# Designing a helical binder for a Curtissbacteria four helix bundle protein

The site on this four helix bundle protein from Candidatus Curtissbacteria mixes aromatic and aliphatic side chains with charged ones, many of them lysine and arginine. A binder has to cover the greasy surface while leaving the nearby polar groups with either a partner or access to water.

Target sequence, possibly one domain of the protein: MIYDVTDLDVYNRALKALNLVYRLEKQIPNSHYRLAIQLTSAAEGIPAHIAEGFAKRRSIKEWRRYLDIAMGSSDETITQARAINVLSDHFVKIDKNLCNQVTSEYKIISKQLNKLKNNWVDYYKKI

Starting design, an 80-residue minibinder: SSADLASMSPSELVAYLIRLARRLVRLVELFAETGSEEVFNAALSVDQDIQRAQDALEEKSGQTFEDEREFAEFLERAAQ

Here is the predicted structure of the unmutated complex.
């Protein structure tokens, strides 16, 4: 049963995924600190936006709006991880496997957020 | 509710998903009528169970779905 935002699978996944993001952040050279900030800001926004939408969930519109914002942050995290993957061609300390782990994990998060946003549409009515 | 998805066959998962989908429709309709936070939470719980059961079905059968419309059409055909 869901009583709190910590009962949501996607919220817990987004929190756990921060461990991958912080590991990748540590590998980004100081010369590219803006990429590090953009990555962590996007990833940290995801659980924050989910929690805000959950607090406002009596409004379906607000729930969906914050899920959209969280999805945007997840897609931004993927984009930043791809840029860092390119950067890894120039800095040996950046692990390409970790870049791939981040993109793969946040693709799953984006899919879960999209399913939650769409769970209230008429798709199942004919069943 | 958390069923033991690991013990369920693909056909058992499909039957379970059909029941969950029907329950979700009823809860969404009840929420529209009542505005009840408890009903909203129940609908979220059922939706999460659908996501978990769909993941189990895809893992066991190798079948995948592009979006919720394709998945719902699959369940509709299976329910007939």
């Amino acid at each position: 049963m869901i009583y709190d935002v910590t009962d949501l699978d996607v919220y817990n996944r987004a929190l756990k995924a921060l461990n991958l993001v912080y590991r990748l952040e540590k590998q980004i050279p100081n010369s590219h600190y803006r990429l590090a900030i953009q990555l962590t800001s996007a990833a940290e926004g995801i659980p924050a936006h989910i929690a805000e939408g959950f607090a406002k969930r009596r409004s379906i519109k607000e729930w969906r709006r914050y899920l959209d914002i969280a999805m945007g942050s997840s897609d931004e995290t993927i984009t930043q991880a791809r840029a860092i993957n390119v950067l890894s061609d120039h800095f040996v300390k950046i692990d390409k496997n970790l870049c791939n782990q981040v993109t793969s994990e946040y693709k799953i998060i984006s899919k879960q957020l999209n399913k939650l946003k769409n769970n209230w549409v008429d798709y199942y009515k004919k069943i | 509710s958390s069923a033991d998805l690991a013990s369920m066959s693909p056909s058992e998962l499909v039957a379970y998903l059909i029941r969950l989908a029907r329950r979700l429709v009823r809860l969404v309709e009840l929420f529209a009528e009542t505005g009840s936070e408890e009903v909203f939470n129940a609908a979220l719980s059922v939706d999460q169970d659908i996501q978990r059961a769909q993941d189990a079905l895809e893992e066991k059968s190798g079948q995948t779905f592009e979006d919720e419309r394709e998945f719902a059409e699959f369940l509709e055909r299976a329910a007939q």

All structures and all gains or losses in binding were computed, and none was checked by experiment. Each round made one or two substitutions in the binder and was compared with the reference, the best design up to that point.

## Helix 3 and its neighbours

Round 1 tried E37->A and S45->R in helix 3, and predicted binding was reduced. Binder E37 had formed a salt bridge with target R57 and rested against R58, while binder S45 lay on target M1. The variant could not be placed reliably. Removing an acid and adding a base may have suited this basic surface poorly, but the two effects could not be separated.

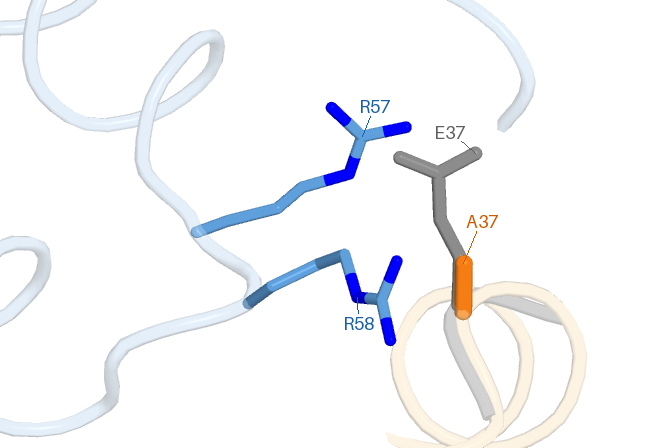
E37->A, overlaid on the earlier pose near target R57 and R58, with the old side chain gray, the new one orange and target residues blue. Only one of the repeated predictions is pictured each time, with dashes for its possible hydrogen bonds; the text goes by what most predictions agree on, which may be fewer bonds.

With F40->Y and L75->I in round 2, predicted binding was sharply reduced. Binder F40 had nestled among target R57, I60, W63 and W120, and L75 in helix 4 had touched target I127. No trustworthy pose emerged. A hydroxyl in that largely nonpolar pocket could have been costly, as could a beta-branched residue in the helix.

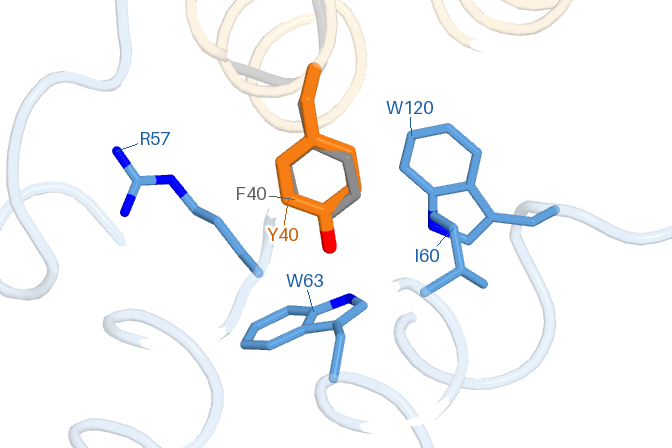
F40->Y, overlaid on the earlier pose among target R57, I60, W63 and W120.

Round 3 made the single substitution Q51->M, which improved predicted binding. The glutamine in helix 3 had reached only target K115, whereas methionine also lay against Q112 and L116, and binder L44 gained target L8. A flexible nonpolar chain probably suited the leucine and the hydrocarbon stems of its neighbours. This variant became the reference.

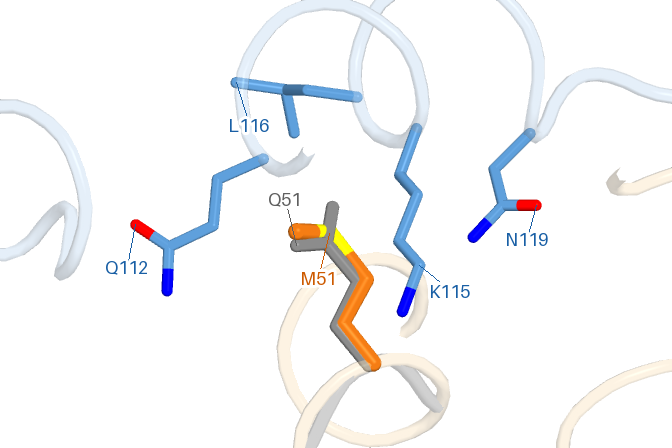
Q51->M beside target Q112, K115, L116 and N119.

## Helix 2 and the edges of the site

A32->E and E33->K, both in helix 2, improved predicted binding in round 4 and were carried forward. Neither position had held a steady contact, and afterwards E32 only grazed target I60 while K33 still had no partner. Elsewhere, binder D47 met target L116 and binder E68 hydrogen-bonded to target N118. The contacts at the substituted positions did not explain the gain.

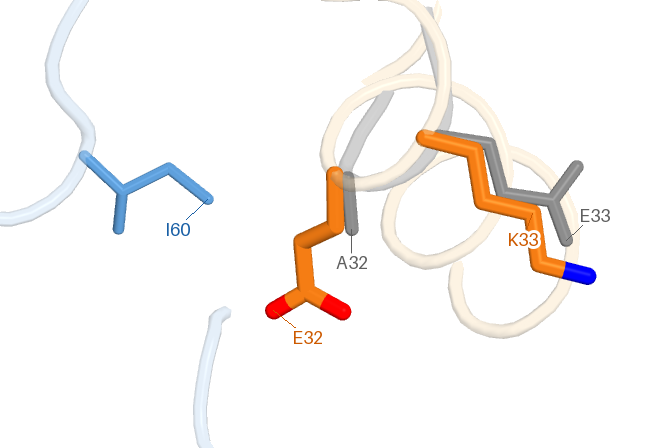
A32->E and E33->K, shown with target I60.

Round 5 paired A43->M with E76->F, and predicted binding was reduced. The alanine in helix 3 had sat against target W120, a contact methionine did not keep, and binder V28 also left that ring. In helix 4, F76 added target I127 to the existing K126 contact. Disturbed packing around the tryptophan may have outweighed that addition.

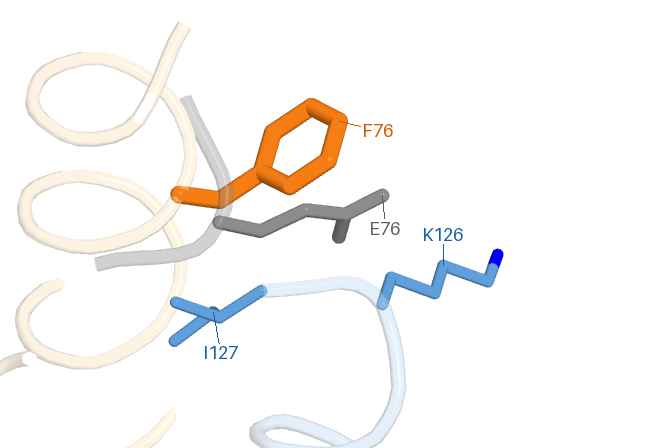
E76->F beside target K126 and I127.

F31->W in round 6 reduced predicted binding. Phenylalanine at this helix 2 position had touched target R58 and I60, but tryptophan kept only I60. The contacts gained in round 4 disappeared, as did one between binder L24 and target N119, suggesting that the larger ring nudged the wider interface.

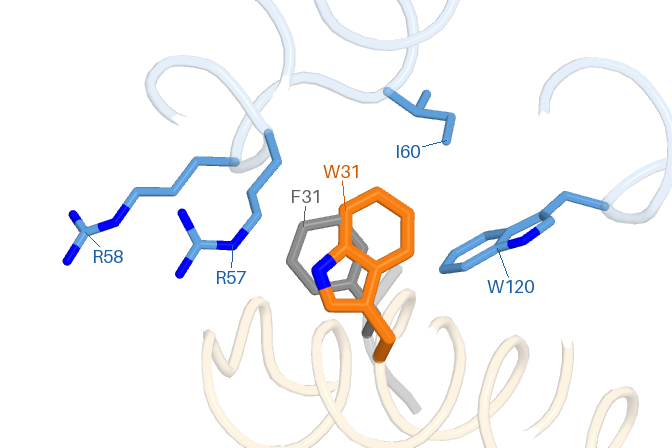
F31->W near target R57, R58, I60 and W120.

Round 7 tested V28->N in helix 2, leaving predicted binding essentially unchanged. Valine had rested on target W120, whereas asparagine lay against V121. Binder F40 also lost W120 while binder E68 picked it up, so the rearrangements may have balanced out. The reference was retained.

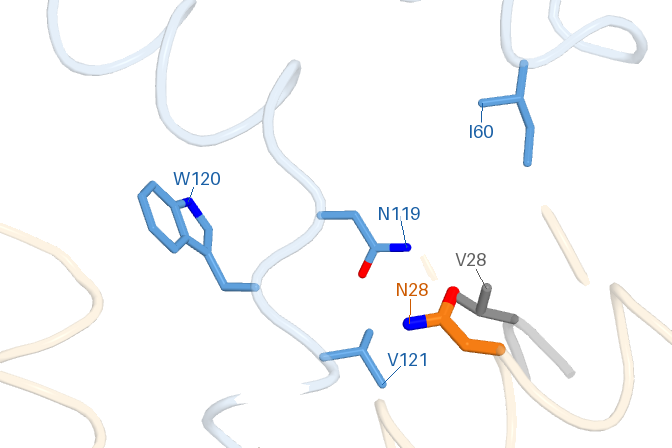
V28->N near target I60, N119, W120 and V121.

Round 8 combined Q54->E and E58->W in helix 3, and predicted binding was reduced. Binder position 54 traded a hydrogen bond with target K115 for a salt bridge. Binder E58 had brushed target K111, but tryptophan found no steady partner, and binder E68 lost its bond to target N118. An exposed aromatic replacing an acid near a lysine was a plausible cost, though it was never tested alone.

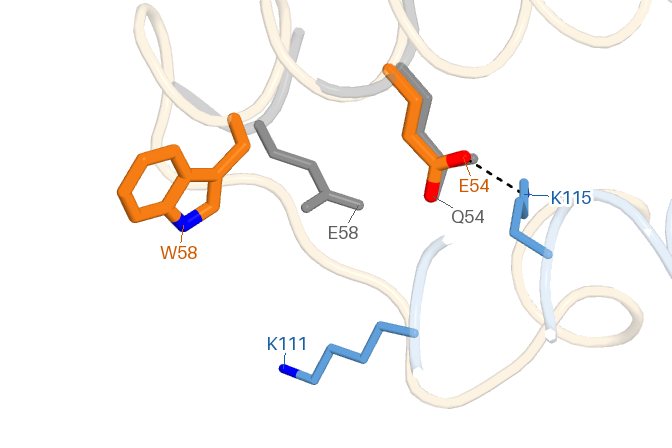
Q54->E and E58->W beside target K111 and K115.

For F31->H in round 9, predicted binding was about unchanged, and the reference stayed. Like tryptophan, histidine kept target I60 and lost R58, but the rest of the interface held. Bulk therefore seemed a likelier explanation for round 6 than the missing R58 contact.

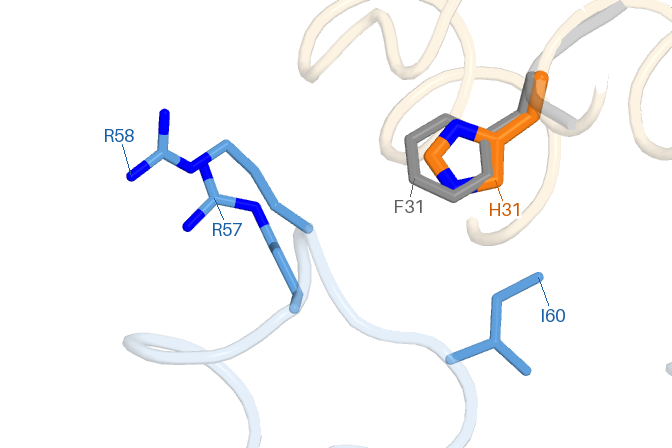
F31->H near target R57, R58 and I60.

## The target's C-terminal loop and the central patch

Round 10 introduced L75->Q, which reduced predicted binding. Leucine had covered target I127, while glutamine made no lasting contact. Binder R22 also lost its packing and backbone hydrogen bond to I127, and binder L24 left target N119. A nonpolar side chain here appeared to help hold the target's tail.

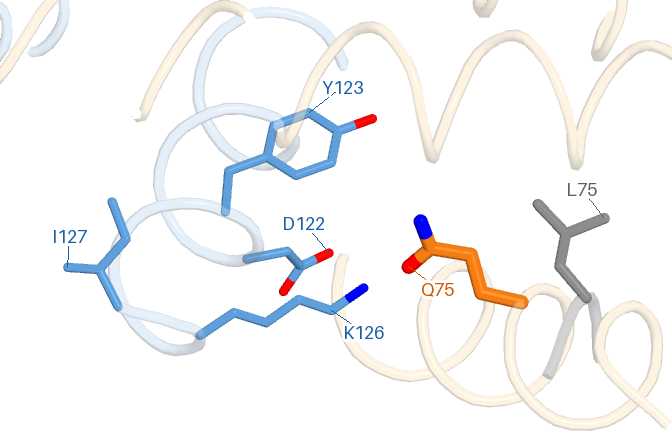
L75->Q near target D122, Y123, K126 and I127.

Together, F31->R and D47->A improved predicted binding in round 11, giving a new reference. Arginine replaced the ring's packing on target R58 and I60 with a hydrogen bond to the R58 backbone. In helix 3, D47 had touched target L116 and hydrogen-bonded to N119 and W120, whereas alanine only skimmed L116. Binder L24 moved onto target W120. Removing a partly buried charge may have repaid the lost hydrogen bonds, but neither substitution could be credited alone.

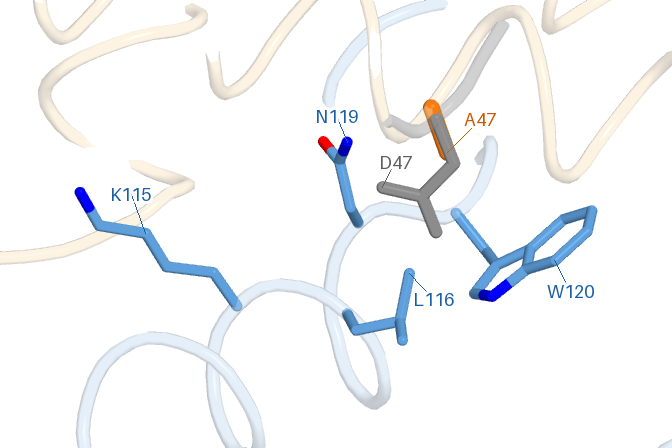
D47->A near target K115, L116, N119 and W120.

In round 12, Q48->S and E68->F greatly reduced predicted binding. Binder Q48 in helix 3 had hydrogen-bonded to the backbone of target D7 and D9 and lain against L8, while serine scarcely reached I2 and D9. In helix 4, F68 spread over target K115, N118, N119 and Y123 but gave up the glutamate's hydrogen bond to Y124. Broader packing apparently could not replace these polar links.

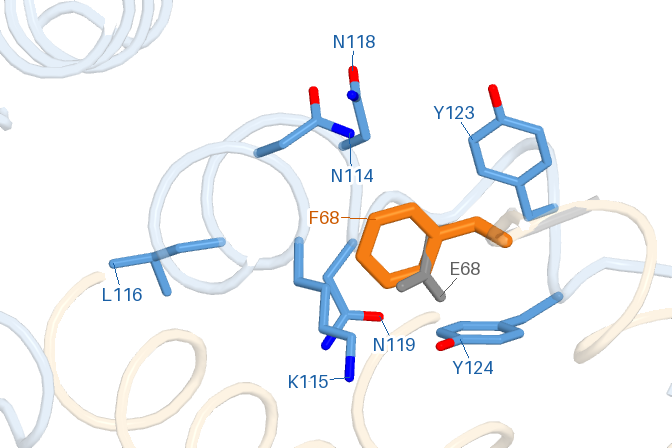
E68->F near target N114, K115, L116, N118, N119, Y123 and Y124.

Predicted binding was effectively unchanged by E68->D in round 13, which was not adopted. Aspartate stayed on target Y123 and exchanged the Y124 hydrogen bond for a salt bridge with K115. Either acid seemed able to find a partner, so the Y124 bond itself looked dispensable.

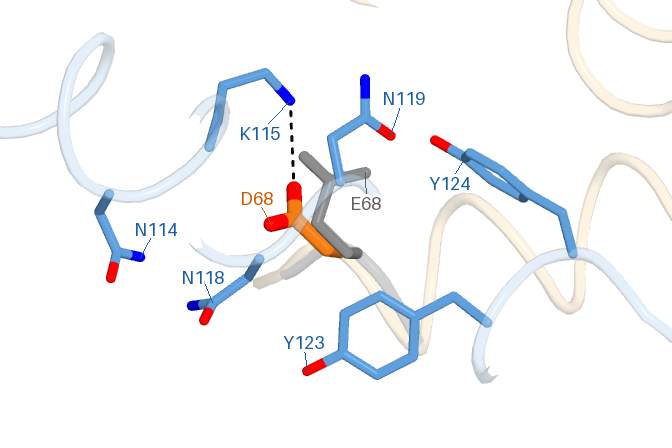
E68->D near target N114, K115, N118, N119, Y123 and Y124.

Round 14 brought A43->T and L75->F, with predicted binding again about unchanged and the reference kept. Threonine lost the alanine's contact with target W120, as methionine had, and binder L24 and V28 lost it too. F75 retained target I127 and added Y124. A gain at the tail may have offset a loss at the centre.

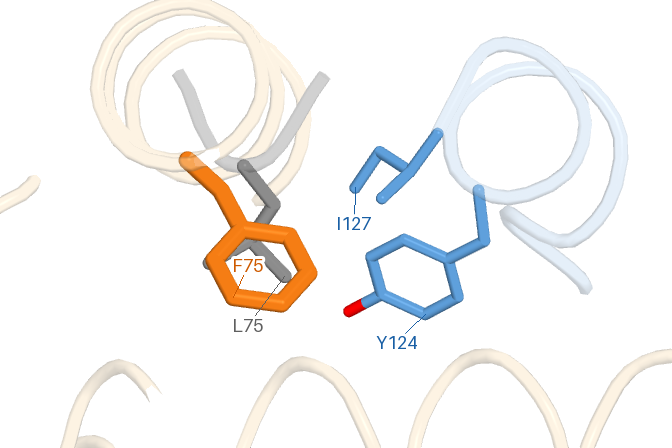
L75->F beside target Y124 and I127.

L24->W with L44->K reduced predicted binding steeply in round 15. Binder L24 in helix 2 had lain on target W120 and Y124, and L44 in helix 3 on target F54, W63 and W120. The variant had no dependable pose. Crowding from tryptophan, burial of a lysine among aromatic rings, or both could have been responsible.

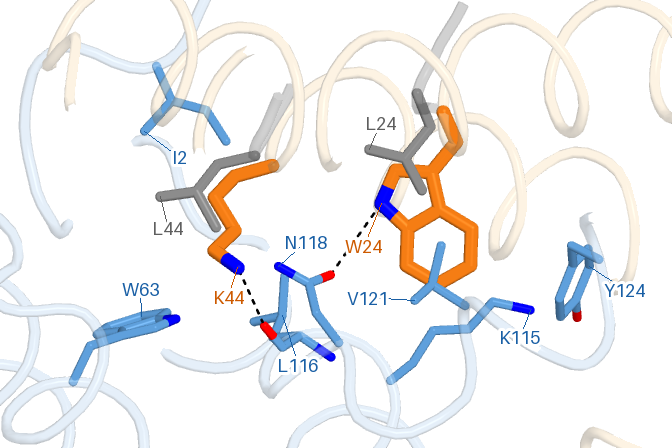
L44->K and L24->W, shown with target I2, W63, K115, L116, N118, V121 and Y124.

Round 16 combined V28->N with Q54->E, and predicted binding was improved. Valine had touched target W120 and V121, while asparagine kept W120 and hydrogen-bonded to the N119 backbone. Binder position 54 went from a glancing contact with target K115 to a salt bridge, and binder R31 swapped its backbone bond for packing on target I60. Both substitutions had appeared earlier without benefit, so the gain may have depended on their pairing, the round 11 substitutions or the absence of E58->W. Both were kept.

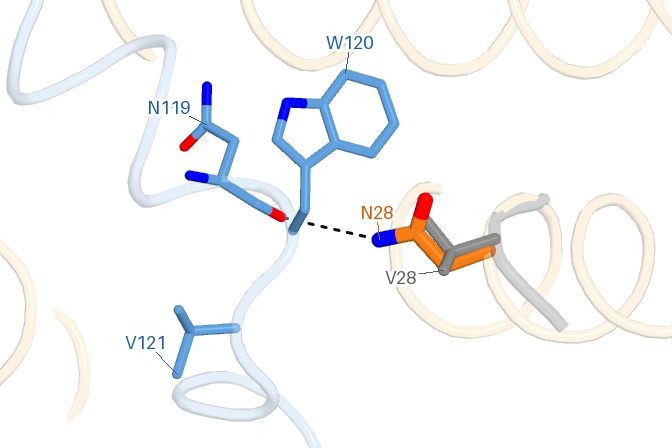
V28->N beside target N119, W120 and V121.

## What the target asks of a binder

The round 16 design was the best overall, with a confidently modelled interface and predicted binding greatly improved over the start. It carried V28->N, F31->R, A32->E, E33->K, D47->A, Q51->M and Q54->E.

Final sequence: SSADLASMSPSELVAYLIRLARRLVRLNELREKTGSEEVFNAALSVAQDIMRAEDALEEKSGQTFEDEREFAEFLERAAQ

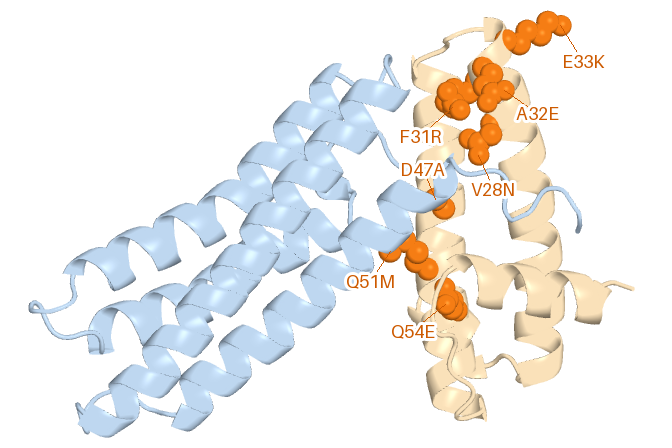
The final complex, with the target pale blue, the binder pale orange and side chains that differ from the start as orange spheres.

The predictions favored a nonpolar centre, with binder F40 and L44 against target W63 and W120, a small A43 beside W120, and L24 on target Y124. They also favored methionine at binder position 51 against target L116, and leucine or perhaps phenylalanine at 75 against target I127.

Around that centre, the favored designs placed acids at binder positions 37, 54 and 68, near target R57 and K115, and used binder R22, N28 and Q48 to bond to the target's backbone. Arginine at 31 and alanine at 47 were favored as a pair.

The clearest things to avoid were tryptophan at binder position 31 and glutamine at 75. Paired substitutions also argued, less specifically, against adding charge or bulk to the centre, shortening Q48, or removing acids that faced the target's basic residues.